The target is a bacterial orotate phosphoribosyltransferase.

Target sequence: MTTQRNDDVRKRAQRILQGANVLIEGHFDFGNGYHGRTYLNPHMLFCQPSTIWQLAQDLLDVLPYEISTQVQAVVGPATGGALLAHTLAGLLDGRRSLEHPPCMFAPADYDLEEGLRLRSTYRAVLAGRKVLLADDVRNTGKTLSHCAELVRKAGGEVIATTQIYDRMATIVTLDVPNVPLLEYDARDIHTSTTCPLCAARVPLTSF

Starting minibinder sequence: NYELLKRLSQDVRFQYLYKVNSLTPEQKKEVLEKGRKVFKRLESGEYDDDEMIRLLNEIAEILRRN

The two are predicted to dock like this:
Amino acid sequence: MTTQRNDDVRKRAQRILQGANVLIEGHFDFGNGYHGRTYLNPHMLFCQPSTIWQLAQDLLDVLPYEISTQVQAVVGPATGGALLAHTLAGLLDGRRSLEHPPCMFAPADYDLEEGLRLRSTYRAVLAGRKVLLADDVRNTGKTLSHCAELVRKAGGEVIATTQIYDRMATIVTLDVPNVPLLEYDARDIHTSTTCPLCAARVPLTSF
Amino acid sequence: NYELLKRLSQDVRFQYLYKVNSLTPEQKKEVLEKGRKVFKRLESGEYDDDEMIRLLNEIAEILRRN
Repeated sequence: MTTQRNDDVRKRAQRILQGANVLIEGHFDFGNGYHGRTYLNPHMLFCQPSTIWQLAQDLLDVLPYEISTQVQAVVGPATGGALLAHTLAGLLDGRRSLEHPPCMFAPADYDLEEGLRLRSTYRAVLAGRKVLLADDVRNTGKTLSHCAELVRKAGGEVIATTQIYDRMATIVTLDVPNVPLLEYDARDIHTSTTCPLCAARVPLTSF
Repeated sequence: NYELLKRLSQDVRFQYLYKVNSLTPEQKKEVLEKGRKVFKRLESGEYDDDEMIRLLNEIAEILRRN
């Protein structure tokens, strides 16, 4: 796979997200004093399984071969991360030779007392396996870092992290490769006084 | 026809996983030998499309009977 091939895959993925109204271009007020041109609506991603399926295929196409061939299980946090992880695991499973062991899946879910956790059945699935961590969106990296701790405690080995959309705002990183499908350019985030779209009097959308 | 071969291979993989416990040892041996040929040739990129389709259809036929 060449860098040009990966760029072509990523351009296709961006068009899919825009066509499905998951990635929306406009002039957005994020409610924190900042404006931007691009809004990601993760709920639209969850509503259309064919969109997740196509984006997961694109993710696997840009994932380095040496990573994708070693993945034995995929883990993601509920809800969007788990939906993506299940899809990735199934698509990886279908790409394997007939005699290859099945690719497994485990969700990390929310518990009122423990917070993000892996239930015991899922911990057993991960023991001794090389794990890909997946999420739909990465912001700070804290959720994926917590998932990594849970997987390692269960006896799994985290070998990479992946997501549909990386906001490039991480404050916690892992000592493994991270492979985003799309990245948000932080240079496109402005205050209301510096926003080029405000200067051009483009109507603002608030959420 | 690379995309077609990938889709057929994926379908065969999932049917195998579903049906492997219903195969006789000889059926399993035959399926796995043909599957290894398909996988190796897809990885290398050196294959004849008609031969690949034939191998996949032969695997699918064994799986369909079970």

Nothing here is measured in a lab: every structure and every outcome is a computational prediction.

## Design 1: F14W

Q: What happens to binding when the starting binder, our first parent sequence, takes the mutation F14W?

A: It likely stays put. F14, on the binder's first helix, rests against the target's D93 and G94. The tryptophan variant cannot be placed reliably on the target, so we cannot say what the larger ring does. The parent sequence is kept.

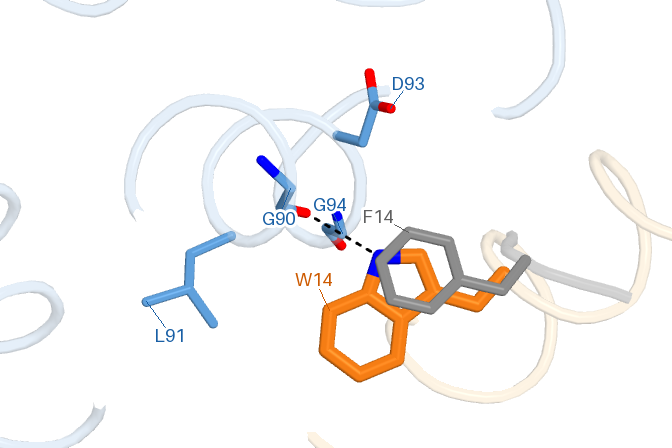
F14W, with the old side chain in gray, the new one in orange, and target residues G90, L91, D93 and G94 in blue. In every panel, a dashed line is a polar contact in that particular model; the text follows the consensus of the predictions, so the two can differ.

## Design 2: F14L

Q: Is the F14L variant predicted to bind worse than the parent sequence?

A: Yes, worse, and it is set aside. There is no dependable model of its contacts. Since tryptophan is tolerated and leucine is not, the surface at target D93 and G94 may prefer a flat aromatic ring to a branched side chain.

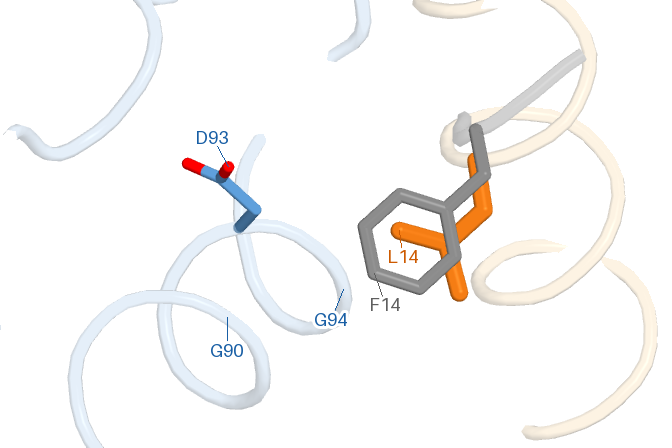
F14L beside target residues G90, D93 and G94.

## Design 3: R13L

Q: Does R13L hurt or help binding?

A: It hurts predicted binding, so R13 stays. This first-helix arginine forms a salt bridge with target D93 and hydrogen bonds to the target backbone at D93, S97, L98 and H100. The variant's placement is uncertain, but a leucine side chain can make neither kind of interaction, which plausibly explains the loss.

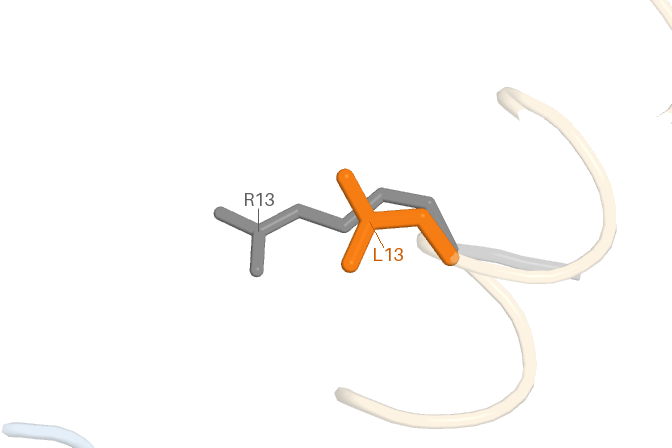
R13L, with the old binder laid onto the new pose and no target residue near enough to draw.

## Design 4: S9W and F39Y

Q: Do S9W and F39Y leave affinity where it was?

A: No, predicted affinity rises greatly. On the first helix, S9 has no steady contact, whereas W9 lies against target S97 and L98 and hydrogen bonds to the backbone of R96. On the second helix, Y39 covers target R96 and S97 as F39 did. Binder Q10 loses its packing against target G94.

The new contacts suggest that tryptophan's broad ring and NH donor suit this loop, though the pair shares the credit. This design becomes the parent sequence.

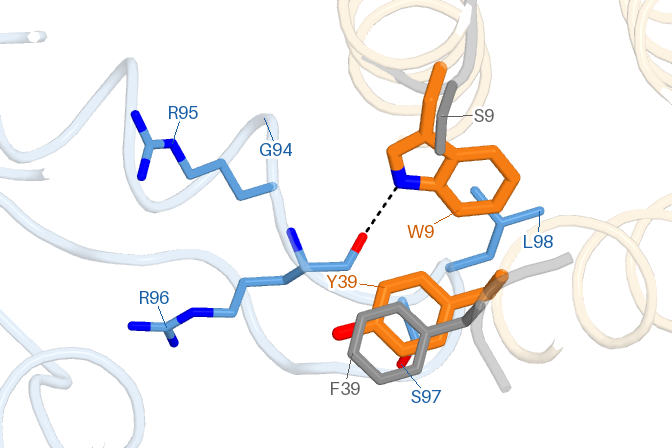
S9W and F39Y with target residues G94 through L98.

## Design 5: F14W and Y39Q

Q: What happens to binding with F14W and Y39Q together?

A: It likely falls sharply, and neither mutation is kept. W14 adds contacts with target G90 and L91, including a hydrogen bond to the G90 backbone, while Q39 keeps target S97 but loses R96. F14W alone was about neutral in the starting binder, so suspicion falls on the missing ring at position 39.

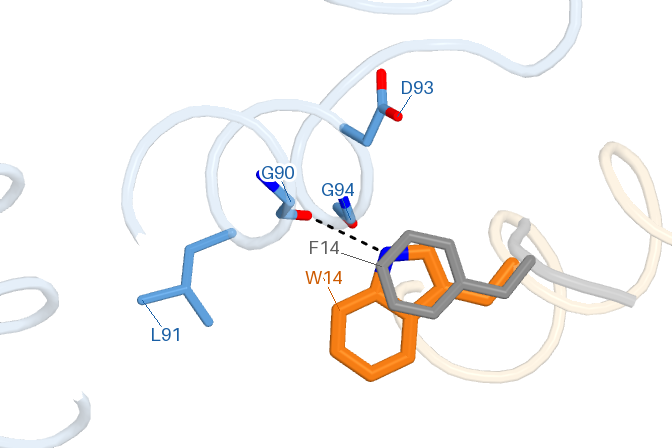
F14W near target residues G90, L91, D93 and G94.

## Design 6: R36Y

Q: Should we expect weaker binding from R36Y than from the parent sequence?

A: Yes, the prediction is weaker, so R36 stays. From the second helix, this arginine lies against target E99 and forms a salt bridge with it. The uncharged tyrosine finds no lasting contact, which suggests that the charge pairing matters.

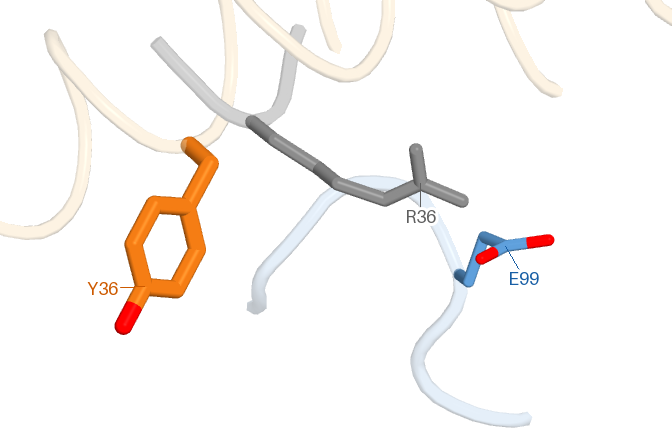
R36Y beside target residue E99.

## Design 7: W9F and Y39F

Q: Do W9F and Y39F help or hurt?

A: They hurt predicted binding badly and are discarded. Both phenylalanines keep the packing, F9 against target S97 and L98 and F39 against R96 and S97, but position 9 loses its hydrogen bond to the R96 backbone. Each mutation removes a donor, so aromatic packing alone appears insufficient at one or both positions.

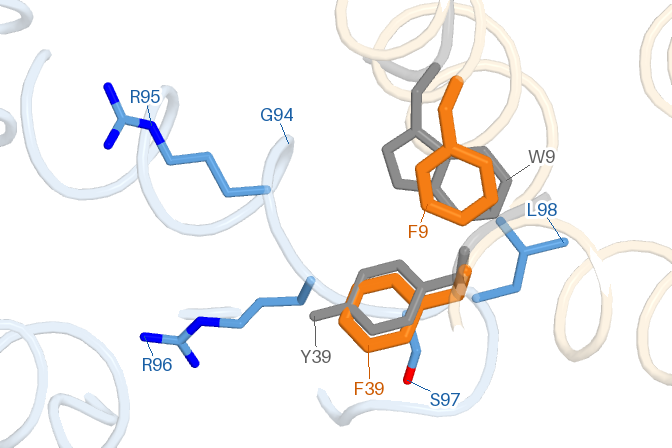
W9F and Y39F with target residues G94 through L98.

## Design 8: W9Q and L17K

Q: Is affinity unchanged by W9Q and L17K?

A: No, computed affinity drops steeply, and the parent sequence stands. Q9 leaves target S97 and L98 for R95, bonding to its backbone instead of R96's. On the same helix, L17 only grazes target D93 and P102, while K17 makes a salt bridge with D93. Binder R13 also trades packing on target L98 for R96. The new salt bridge may not repay the lost cover over L98.

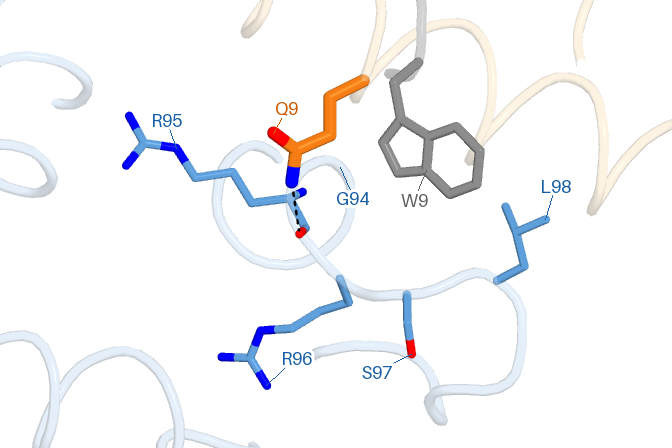
W9Q with target residues G94 through L98.

## Design 9: F14W and L17V

Q: What happens to binding when F14W is paired with L17V?

A: It likely goes up, and this becomes the parent sequence. Where F14 met target D93 and G94, W14 spreads across W53, G90, L91 and G94 and hydrogen bonds to the G90 backbone. V17 settles against target P102, which L17 only brushed, and binder R13 gains contact with target R96.

Glycines leave a helix surface open, which may suit a large, flat ring. Still, F14W alone did not improve the starting binder, so the gain belongs to the pair in this background.

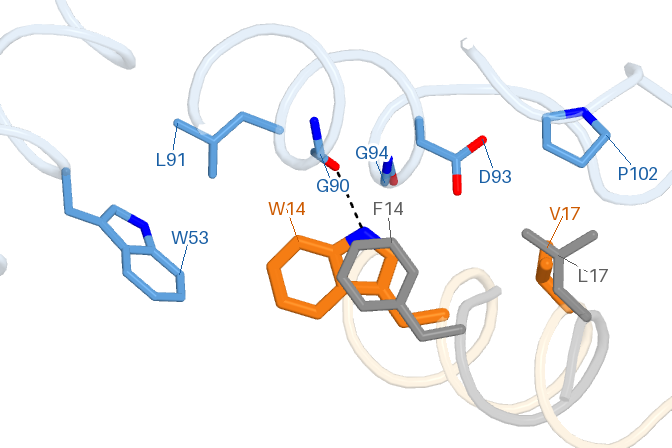
F14W and L17V with target residues W53, G90, L91, D93, G94 and P102.

## Design 10: Q10N and Y39Q

Q: Is the variant with Q10N and Y39Q a poorer predicted binder than the parent sequence?

A: Yes, far poorer, and it is dropped. In the parent sequence, first-helix Q10 only skims target L91 and G94, while Y39 lies on R96 and S97. The variant yields no trustworthy arrangement. As in design 5, losing Y39 is a plausible cause, but it is not tested alone.

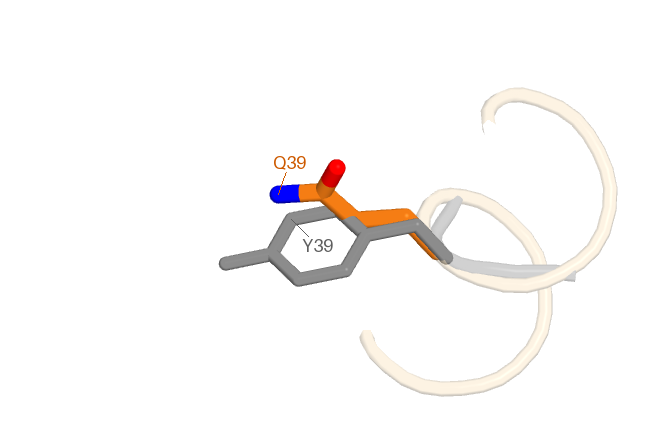
Y39Q, with the old binder overlaid on the new pose and no target residue within drawing range.

## Design 11: R13M and Y39K

Q: Do R13M and Y39K hurt or help binding?

A: They are predicted to hurt greatly, and neither is carried forward. The new contacts cannot be read with confidence. Methionine lacks the charge and donors that R13 offers target D93 and the adjoining loop, and lysine lacks the ring that Y39 lays on target R96 and S97. Either loss could matter.

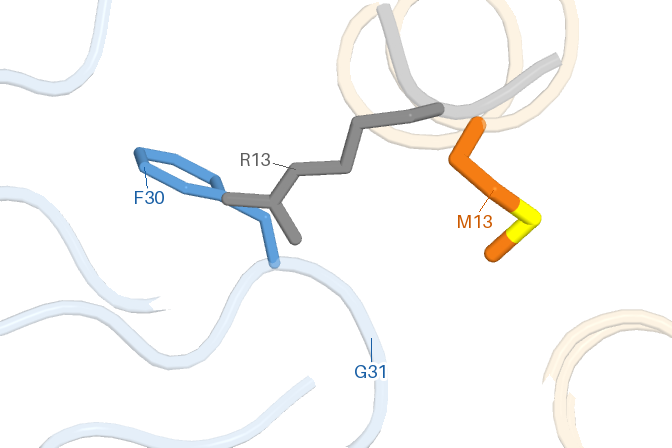
R13M, with the old binder laid onto the new pose, near target residues F30 and G31.

## Design 12: R13L and G35M

Q: Do R13L and G35M leave affinity intact?

A: No, modelled affinity falls a long way, and the parent sequence is retained. No clear binding geometry emerges. R13L was already harmful alone. G35, on the second helix, sits just within reach of target L98, so methionine might add crowding, but its own effect is unknown.

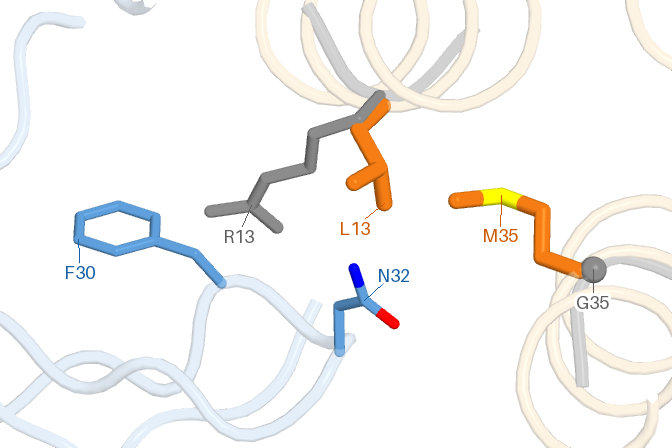
R13L and G35M, with the old binder laid onto the new pose, near target residues F30 and N32.

## Design 13: V12F and W14V

Q: What becomes of binding with V12F and W14V?

A: It likely goes far down, so both are rejected. First-helix V12 lightly touches target L98 in the parent sequence, and the variant's contacts are uncertain. Valine probably cannot cover the target helix as W14 does, and its side chain cannot bond to target G90. The extra bulk at position 12 may also contribute.

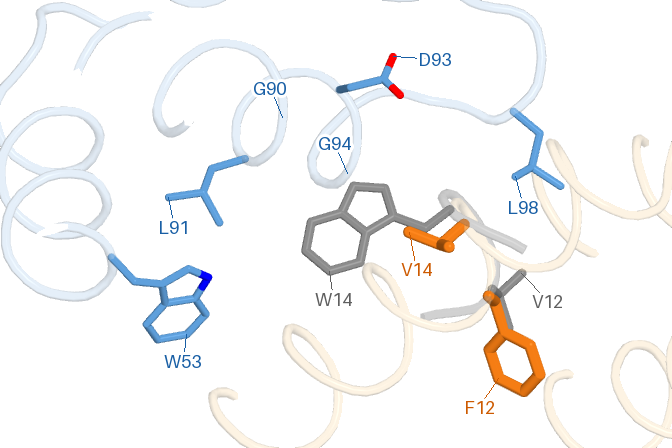
V12F and W14V with target residues W53, G90, L91, D93, G94 and L98.

## Design 14: L32F and E43W

Q: Is binding expected to be worse with L32F and E43W, both on the second helix?

A: Yes, much worse, and the parent sequence stays. F32 meets target L98 just as L32 does, while W43 loses E43's faint contact with target Y65. Elsewhere, binder R13 loses both its packing on L98 and its hydrogen bond to that residue's backbone. The added bulk may disturb how the loop sits against R13.

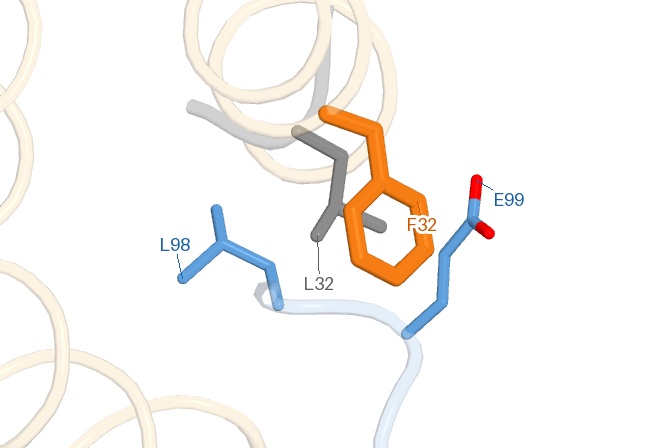
L32F beside target residues L98 and E99.

## Design 15: W9Q

Q: Does W9Q on its own help or hurt?

A: It hurts predicted binding severely, so W9 stays. Q9 keeps the hydrogen bond to the target's R96 backbone but loses the packing on S97 and L98, and binder W14 no longer rests on target G90. New contacts from binder Q10, L32 and E43 do not compensate. This isolates position 9 and suggests that a hydrogen bond without the ring is not enough.

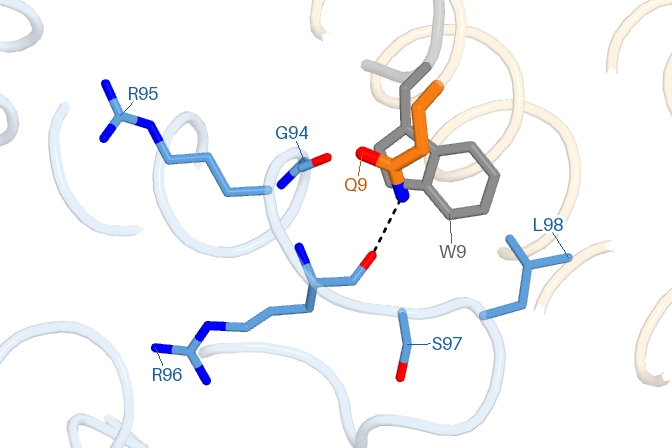
W9Q alongside target residues G94 through L98.

## Design 16: V12Y and Y16I

Q: Does affinity hold steady with V12Y and Y16I?

A: No, predicted affinity drops heavily, and the design is set aside. Both first-helix positions face target L98, with Y16 pressed against it and V12 barely in reach. Moving the ring from position 16 to 12 may spoil that fit, but the modelled complex is too uncertain to tell.

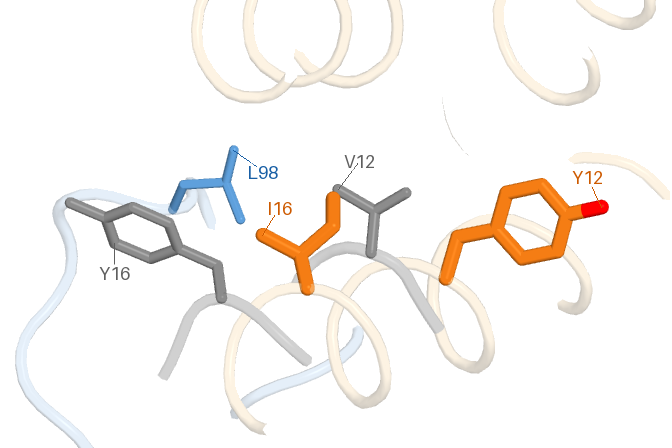
V12Y and Y16I around target residue L98.

## Design 17: R13M and E43Y

Q: What happens to binding in the variant with R13M and E43Y?

A: It likely decreases greatly, and neither mutation is kept. The variant has no reliable placement. E43 makes only glancing contact with target Y65, so the likelier cause is losing R13's salt bridge and backbone hydrogen bonds, in line with every other replacement of that arginine.

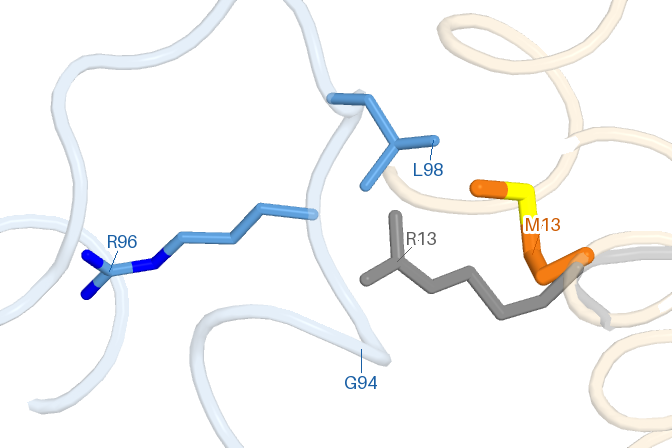
R13M, with the old binder laid onto the new pose, near target residues G94, R96 and L98.

## Design 18: Y18A

Q: Is the Y18A variant predicted to bind worse than the parent sequence?

A: No, its predicted binding is better, and the mutation is kept. Neither tyrosine nor alanine at this first-helix position makes steady contact with the target, so the contacts do not explain the gain. Alanine's preference for helices is one possible reason.

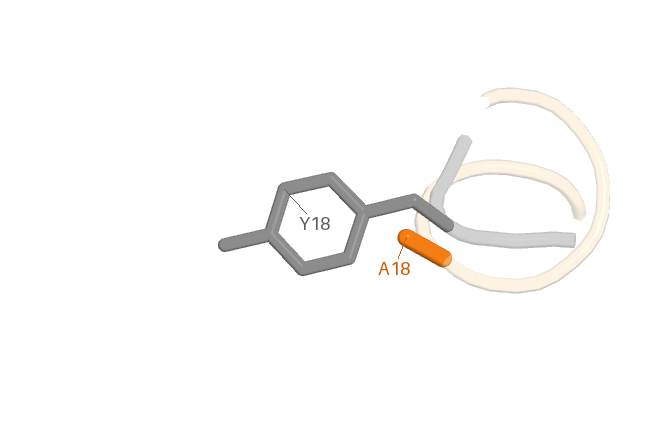
Y18A, with no target residue close enough to draw.

## What this target wants

Design 18 is the best overall. It carries S9W, F14W, L17V, Y18A and F39Y, has a confidently modelled interface, and is predicted to bind far better than the starting binder.

Final sequence: NYELLKRLWQDVRWQYVAKVNSLTPEQKKEVLEKGRKVYKRLESGEYDDDEMIRLLNEIAEILRRN

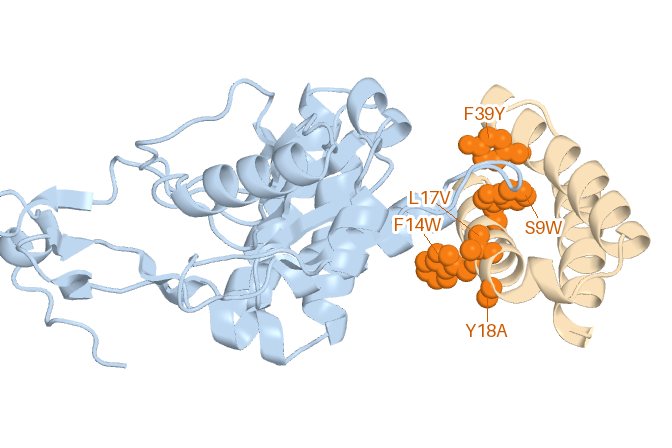
The whole final complex, with the target in pale blue, the binder in pale orange, and side chains that differ from the start as orange spheres.

The predictions favor a binder that grips the target's helix end and loop from G90 to P102, combining packing with hydrogen bonds to exposed backbone. At the center they favor arginine at binder position 13, which pairs with target D93 and bonds to the backbone of D93, S97, L98, H100 and P101.

Around it, they favor aromatic side chains that also donate a hydrogen bond. In the final model, binder W9 bonds to the backbone of target R96, W14 to that of G90, and Y39 to that of R95. The evidence is most direct for W9, since W14 and Y39 bring gains only alongside other mutations. Binder Y16 and L32 join W9 in covering target L98, the small hydrophobic V17 meets target P102, and the positive R36 pairs with target E99. Away from the contacts, alanine is preferred to tyrosine at position 18.

The predictions argue against replacing R13 or R36 with uncharged side chains, and against giving up the rings at positions 9, 14 and 39. Removing the ring at 16 or adding bulk at 12, 32, 35 or 43 also looks unfavorable, though those mutations appear only in pairs.